Designing a minibinder for a DUF2867 protein

How can a small helical protein cover a greasy surface while accommodating the polar and charged groups around it? That is the problem at this site on a DUF2867 domain-containing protein from Aggregatilinea, where helices present leucine, isoleucine and aromatic side chains alongside arginines.

The target sequence: MDHGIEYARQFPALAAYMDDADHIDIKHIDARLDLRAFVAATMTYEPGWMVALYRIRERLVRVLGIPSDGVPIGQGQTRPEDLVFAPGGKVSFFNTLAAEEDRFWLGAVDDTHLSAGAAIVAEPLGEGVNRFYTITVVHYHNQRGRVYFNIIRPFHHLVVYTSMRSAIRRSHAAA

The starting binder, 69 residues long: ESAIERFFDKNPDLADDFMQKMEAFLLEQKKAGSLTDQDIVDFLKKNGVGEPSKKDLKNYFAPFEAFLQ

The predicted pose of the binder on its target:
């Protein structure tokens, strides 16, 4: 088992959400940031090419016959202190399911074809540095959800990698 | 695992540049009014990603084709 997955599973909400998942992937990056700063930077990164991908996604779900409300664009301009780390809050288009300050945040989107969750977990390494694990968890509700995720999966990885790296760039700019 | 996934799991620092190049590529293909399987293969090879499988290519084609429409 990946160390980051094992570390994340110490939190009951994360362990429960990952149980019986159809897809789990994990990425990590080390940064001198607290959890709120990393979540804000990572989850609200929205460059032009990412907006274009969301437009493509809207067309793809129509072709696949999947009902969709679309992805809200421009909501990612949230400062770390303005994040609501509680059930019922939102970060980007993810609904917060659980969070613990400085430890983890879990958000999800659930629709008729799949549930997609994002977990960000901070492992302290000392000297103000955290290892941040970004974990994607997908539960398929039907065959169309499985097809959809397999089509977008490579682009999802690119979105996650670029979003995590944006947190590093934004922390250096803020210094 | 797709060719894109394998390459960027090993080279995550190249992802931002690749996504910008992919956006530019798609805009050029939209202006040209065409997108072929060979265009996608050539783009991926030019950017060091490697040869996609037939399954990968089919999956990549769907979002790229949706962009052209």

All structures and binding effects described here, however believable, are computed predictions and have not been measured. Each mutant is made from the working design, the best binder so far, and compared with it. Every swap is in the binder.

1. What does Phe8→His do in helix 1? The mutant ranks far worse. Phenylalanine lies against the target's Leu158, whereas with histidine the binder cannot be placed reliably. A polar ring may suit that greasy neighbour poorly, and the starting design stays.

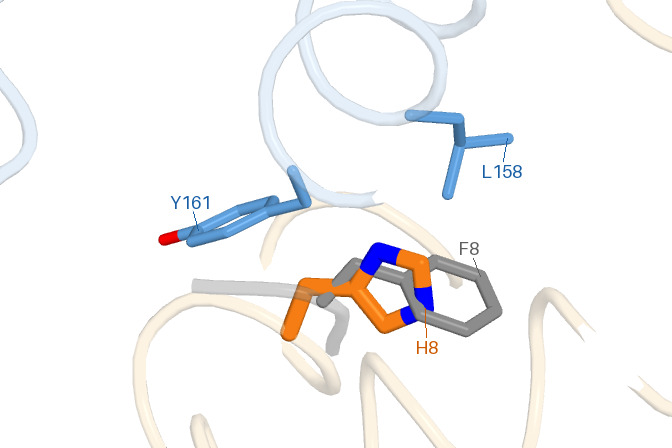
Phe8→His is shown with the old side chain gray, the new one orange and target residues Leu158 and Tyr161 blue. These views use one predicted model apiece and draw its polar contacts as dashes; the text goes by what most predictions agree on, which may be fewer bonds.

2. How does Ile4→Ser + Ala66→His + Phe67→Tyr fare? It is predicted to bind far worse. Originally, Ile4 in helix 1 covers target Pro154 and Leu158, while Ala66 and Phe67 in helix 4 meet target Arg59 and Ile56. No trustworthy complex emerges for the mutant. All three swaps add polarity, but none can be blamed individually.

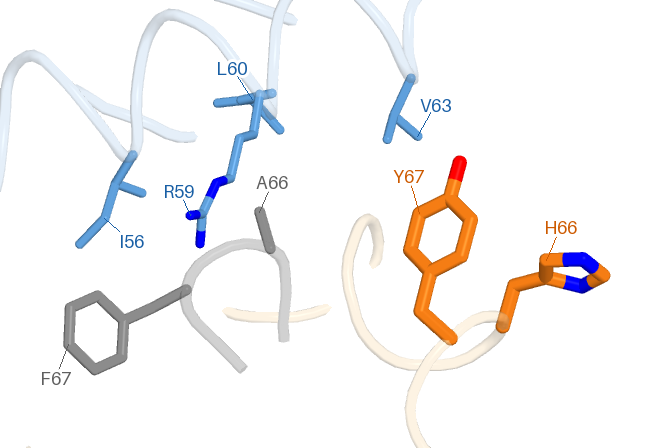
Phe67→Tyr and Ala66→His are overlaid on the earlier design's pose, beside target Ile56, Arg59, Leu60 and Val63.

3. What comes of Phe8→Ala + Ala62→Leu + Pro63→Gly? This mutant ranks better and becomes the working design. Ala8 rests on target Tyr161, where phenylalanine lay on Leu158. In helix 4, Leu62 reaches target Ile151, while Gly63 largely gives up proline's contact with target Ile151 and Phe155. Leucine's added hydrophobic surface may help, though its effect is not isolated.

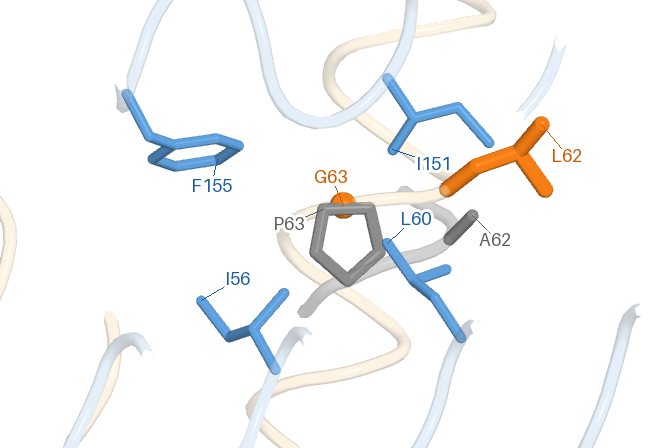
Pro63→Gly and Ala62→Leu appear with target Ile56, Leu60, Ile151 and Phe155.

4. And Glu23→His, in helix 2? It ranks far better and is carried forward. Glutamate only grazes target Trp49, but histidine settles against both Trp49 and Ala52. A largely neutral ring probably suits this nonpolar patch better than a carboxylate does. Nearby, binder Asp16 gains a hydrogen bond to Trp49, although it loses a salt bridge to target Arg169.

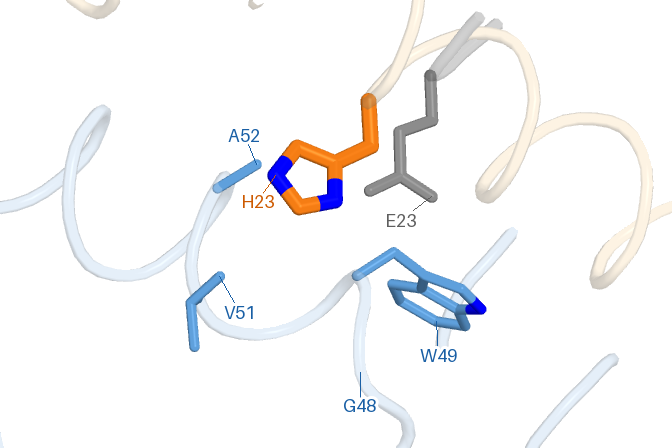
Glu23→His is drawn beside target Gly48, Trp49, Val51 and Ala52.

5. Does Asp13→Ser, earlier in helix 2, matter? The mutant is predicted to bind far worse. Either side chain merely brushes target Arg165. Elsewhere, binder Lys30 comes near the like charge of target Arg59 and backbone hydrogen bonds shift, but the local contacts do not explain so large a drop.

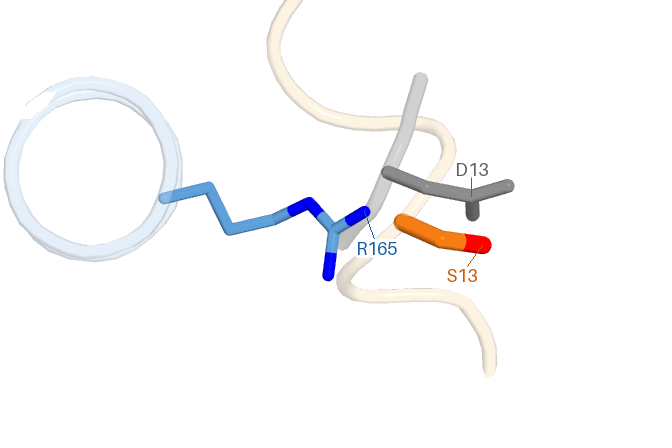
Asp13→Ser is shown near target Arg165.

6. What happens with Glu5→Phe in helix 1? The result ranks far worse. Glutamate lies along target Arg153, Pro154 and His157, forming a salt bridge with the arginine, while phenylalanine keeps only His157. A bulky, wholly nonpolar ring seems a poor match for this polar edge.

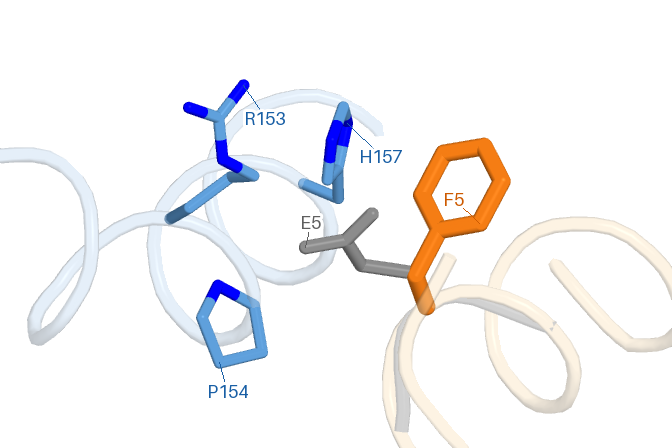
Glu5→Phe appears with target Arg153, Pro154 and His157.

7. What is the effect of Phe18→Ile in helix 2? Predicted binding is far worse. Both residues touch target Leu158, and the only contact lost is a distant backbone hydrogen bond from binder Phe67 to target Arg55. The smaller, branched side chain might support the helices less well, but the contacts leave the cause open.

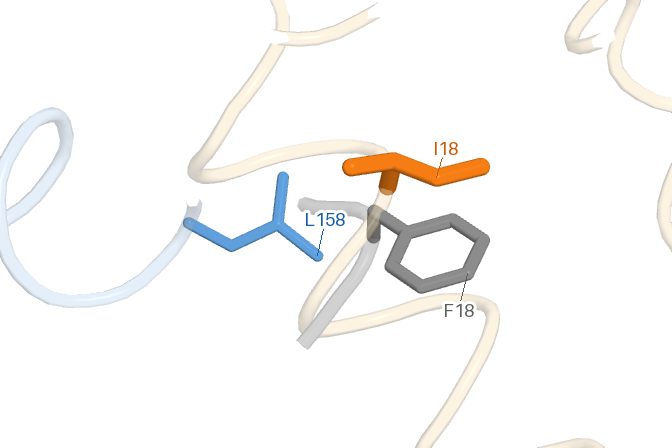
Phe18→Ile is drawn next to target Leu158.

8. How does Phe67→Tyr do on its own? It ranks worse. The helix 4 ring still meets target Ala52 and Ile56 but loses its packing and backbone hydrogen bond with Arg55. Binder Asp16 also loses its hydrogen bonds to target Tyr45 and Trp49, and binder His23 slips off Trp49. The added hydroxyl may shift how the binder sits.

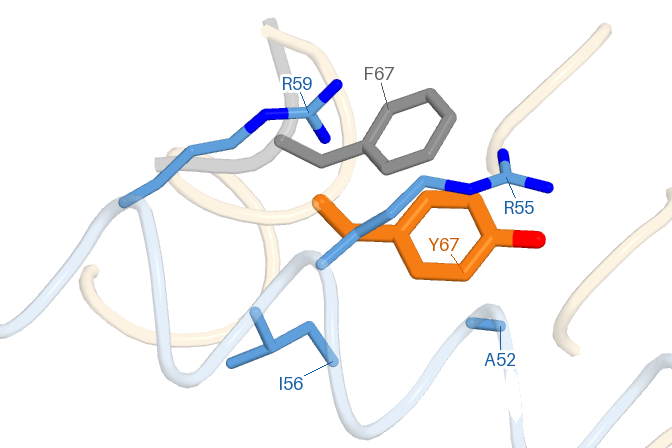
Phe67→Tyr is shown among target Ala52, Arg55, Ile56 and Arg59.

9. What follows from Gly63→Phe in helix 4? The mutant is predicted to bind better and takes over as the working design. Glycine scarcely reaches the target, whereas phenylalanine contacts its Leu53, Ile56, Ile151, Ile152 and Phe155, apparently filling a hydrophobic hollow between helices. Binder Ile4 and Tyr60 also pick up contact with Phe155.

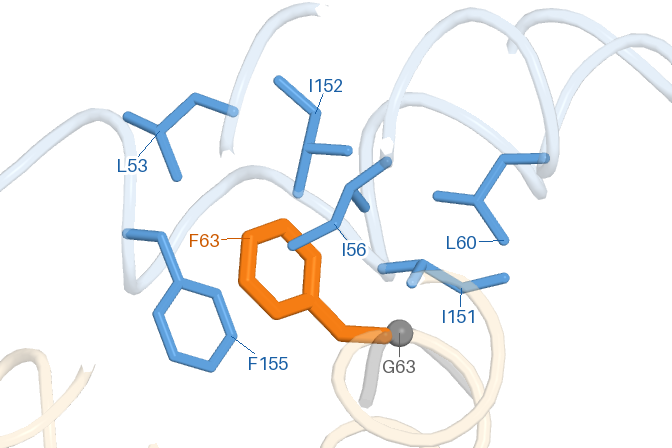
Gly63→Phe appears with target Leu53, Ile56, Ile151, Ile152 and Phe155.

10. Does Phe63→Tyr change anything? It ranks about the same, so phenylalanine stays. Tyrosine loses target Leu53 but retains the ring's other partners. The hollow seems to tolerate a hydroxyl without rewarding it.

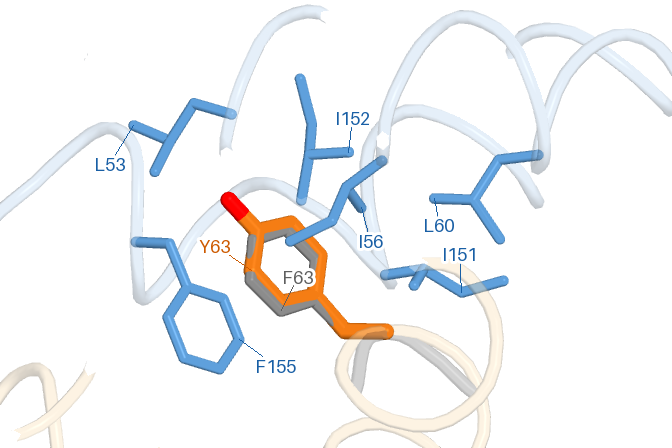
Phe63→Tyr is drawn among target Leu53, Ile56, Ile151, Ile152 and Phe155.

11. What about Asp13→Lys + Phe18→Val + Phe63→Leu? Together they rank far worse. Lys13 puts a positive side chain against target Arg165, Val18 hardly reaches target Leu158, and Leu63 misses target Leu53 and Ile152. Charge repulsion and thinner packing could both contribute, and their shares cannot be separated.

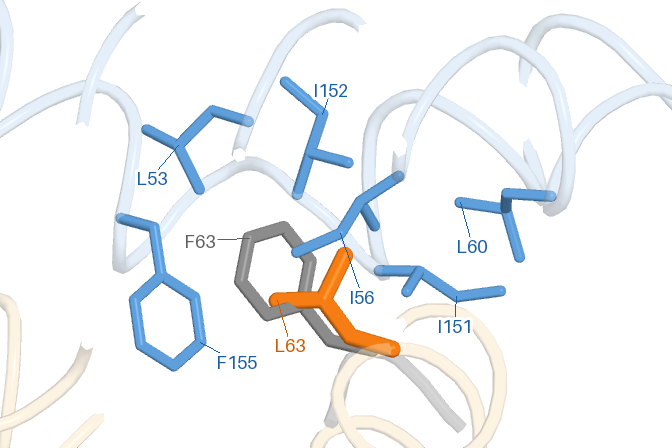
Phe63→Leu is shown with target Leu53, Ile56, Ile151, Ile152 and Phe155.

12. Where does Asp13→Gln land? Predicted binding is essentially unchanged, and aspartate is kept. Glutamine, like aspartate, only skims target Arg165. A negative charge therefore looks dispensable here, and its loss alone cannot account for the serine result.

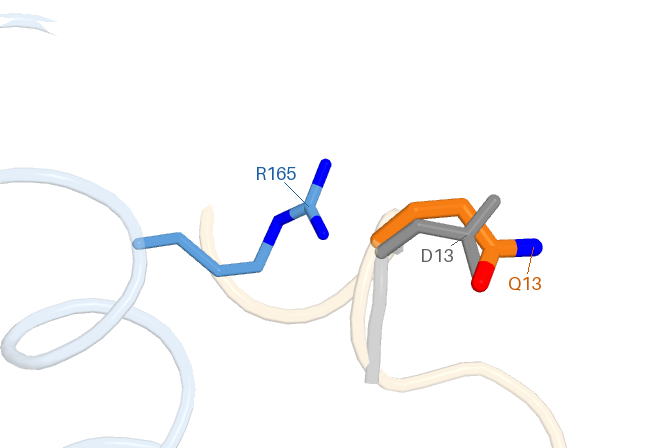
Asp13→Gln appears beside target Arg165.

13. How does Glu5→His compare? It ranks roughly level and is not adopted. In this working design, glutamate touches target Arg153, Pro154 and His157 without the earlier salt bridge. Histidine keeps only His157, as phenylalanine did, but also hydrogen-bonds to it. Polarity may thus matter more here than charge.

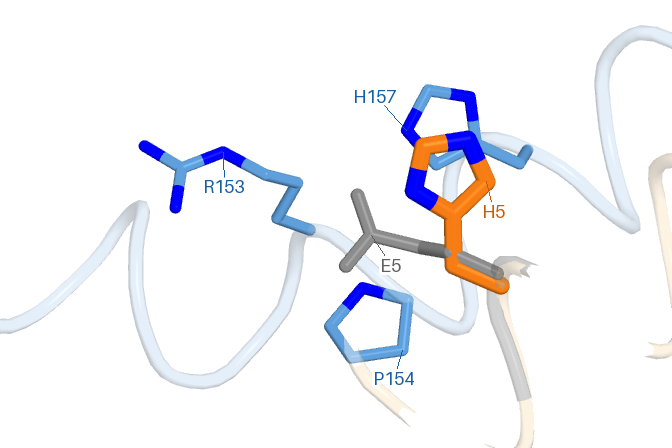
Glu5→His is drawn with target Arg153, Pro154 and His157.

14. What does Asp9→Glu + Gln20→Glu + Phe63→Pro bring? The ranking hardly moves, and the working design stays. Position 9 loses its hydrogen bond to target Tyr161, Glu20 leans more fully on target Trp49, and proline retains only target Ile151 and Phe155. Binder Leu62 also gains target Leu60. Gains may offset losses, and in this combination a large ring at 63 appears optional.

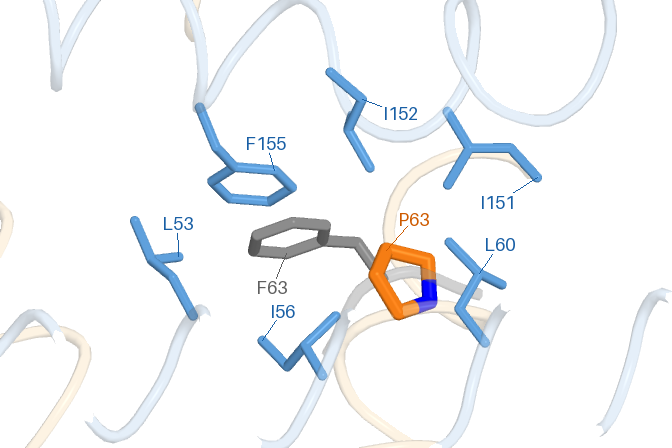
Phe63→Pro is shown among target Leu53, Ile56, Ile151, Ile152 and Phe155.

15. Is anything altered by Phe64→Leu in helix 4? The mutant is predicted to bind about equally well, and phenylalanine remains. Both side chains rest on target Phe155, which suggests that hydrophobic contact suffices here without an aromatic ring.

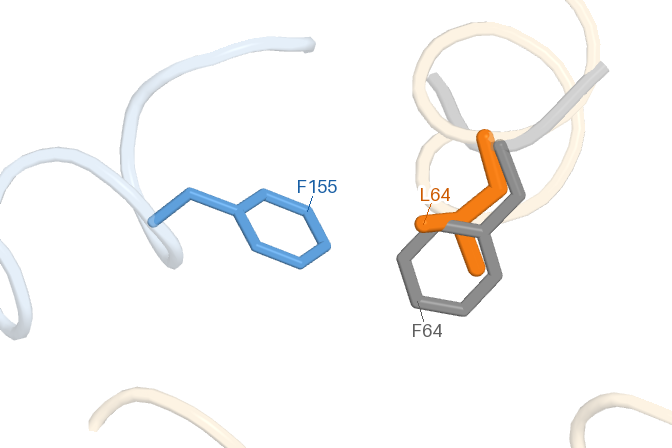
Phe64→Leu appears next to target Phe155.

16. How does Met19→Leu + Leu26→Phe + Tyr60→Met turn out? It ranks far worse. In helix 2, Leu19 keeps methionine's partners and adds target Val159, while Phe26 closes on target Ile56. In helix 4, Met60 holds target Phe155 but loses Pro154. Binder Phe63 and Phe64 also part from target Leu53 and Phe155, respectively. The new packing may disturb the old, with no single swap identifiable as the cause.

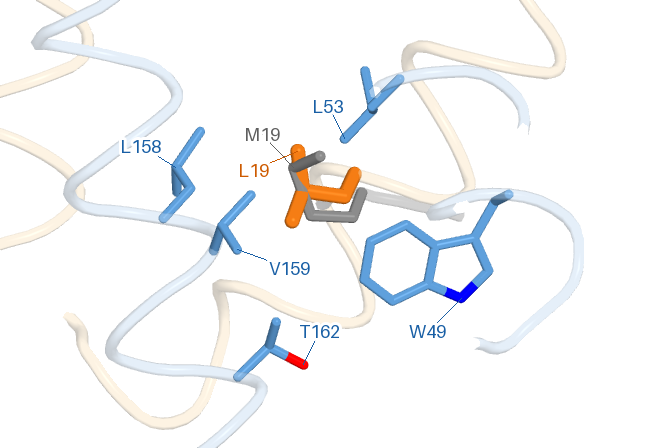
Met19→Leu is drawn with target Trp49, Leu53, Leu158, Val159 and Thr162.

The best design overall is mutant 9, which is predicted to bind far better than the start and has a confidently modelled interface. Its net changes are Phe8→Ala + Glu23→His + Ala62→Leu + Pro63→Phe.

Its sequence: ESAIERFADKNPDLADDFMQKMHAFLLEQKKAGSLTDQDIVDFLKKNGVGEPSKKDLKNYFLFFEAFLQ

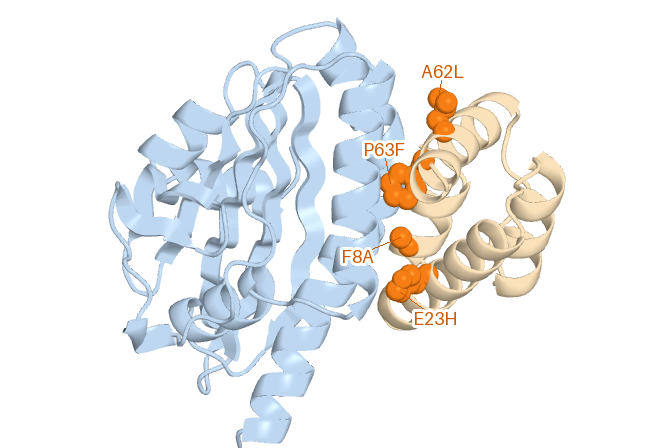
The whole final complex shows the target in pale blue and the binder in pale orange, with side chains that differ from the start as orange spheres.

What, then, does this target want? The predictions favor a broad hydrophobic face. Binder Ile4, Phe18 and Met19 gather around target Leu158, and binder Met22, Tyr60 and Phe64 cover target Phe155. Binder Leu62 meets target Ile151, and binder Phe67 lies on target Ala52 and Ile56. At binder position 63, phenylalanine outranks glycine and tyrosine does about as well, as does proline alongside two other swaps. Phenylalanine is preferred at 18 and 67, leucine also serves at 64, and alanine is accommodated at 8.

Around that face, the predictions favor histidine at binder position 23 against target Trp49, and glutamate or histidine at 5 beside target His157. Binder Asp16, never itself swapped, supplies modelled hydrogen bonds to target Tyr45, Trp49 and Thr162. The single swaps they disfavor put phenylalanine at 5, histidine at 8, serine at 13, isoleucine at 18 or tyrosine at 67.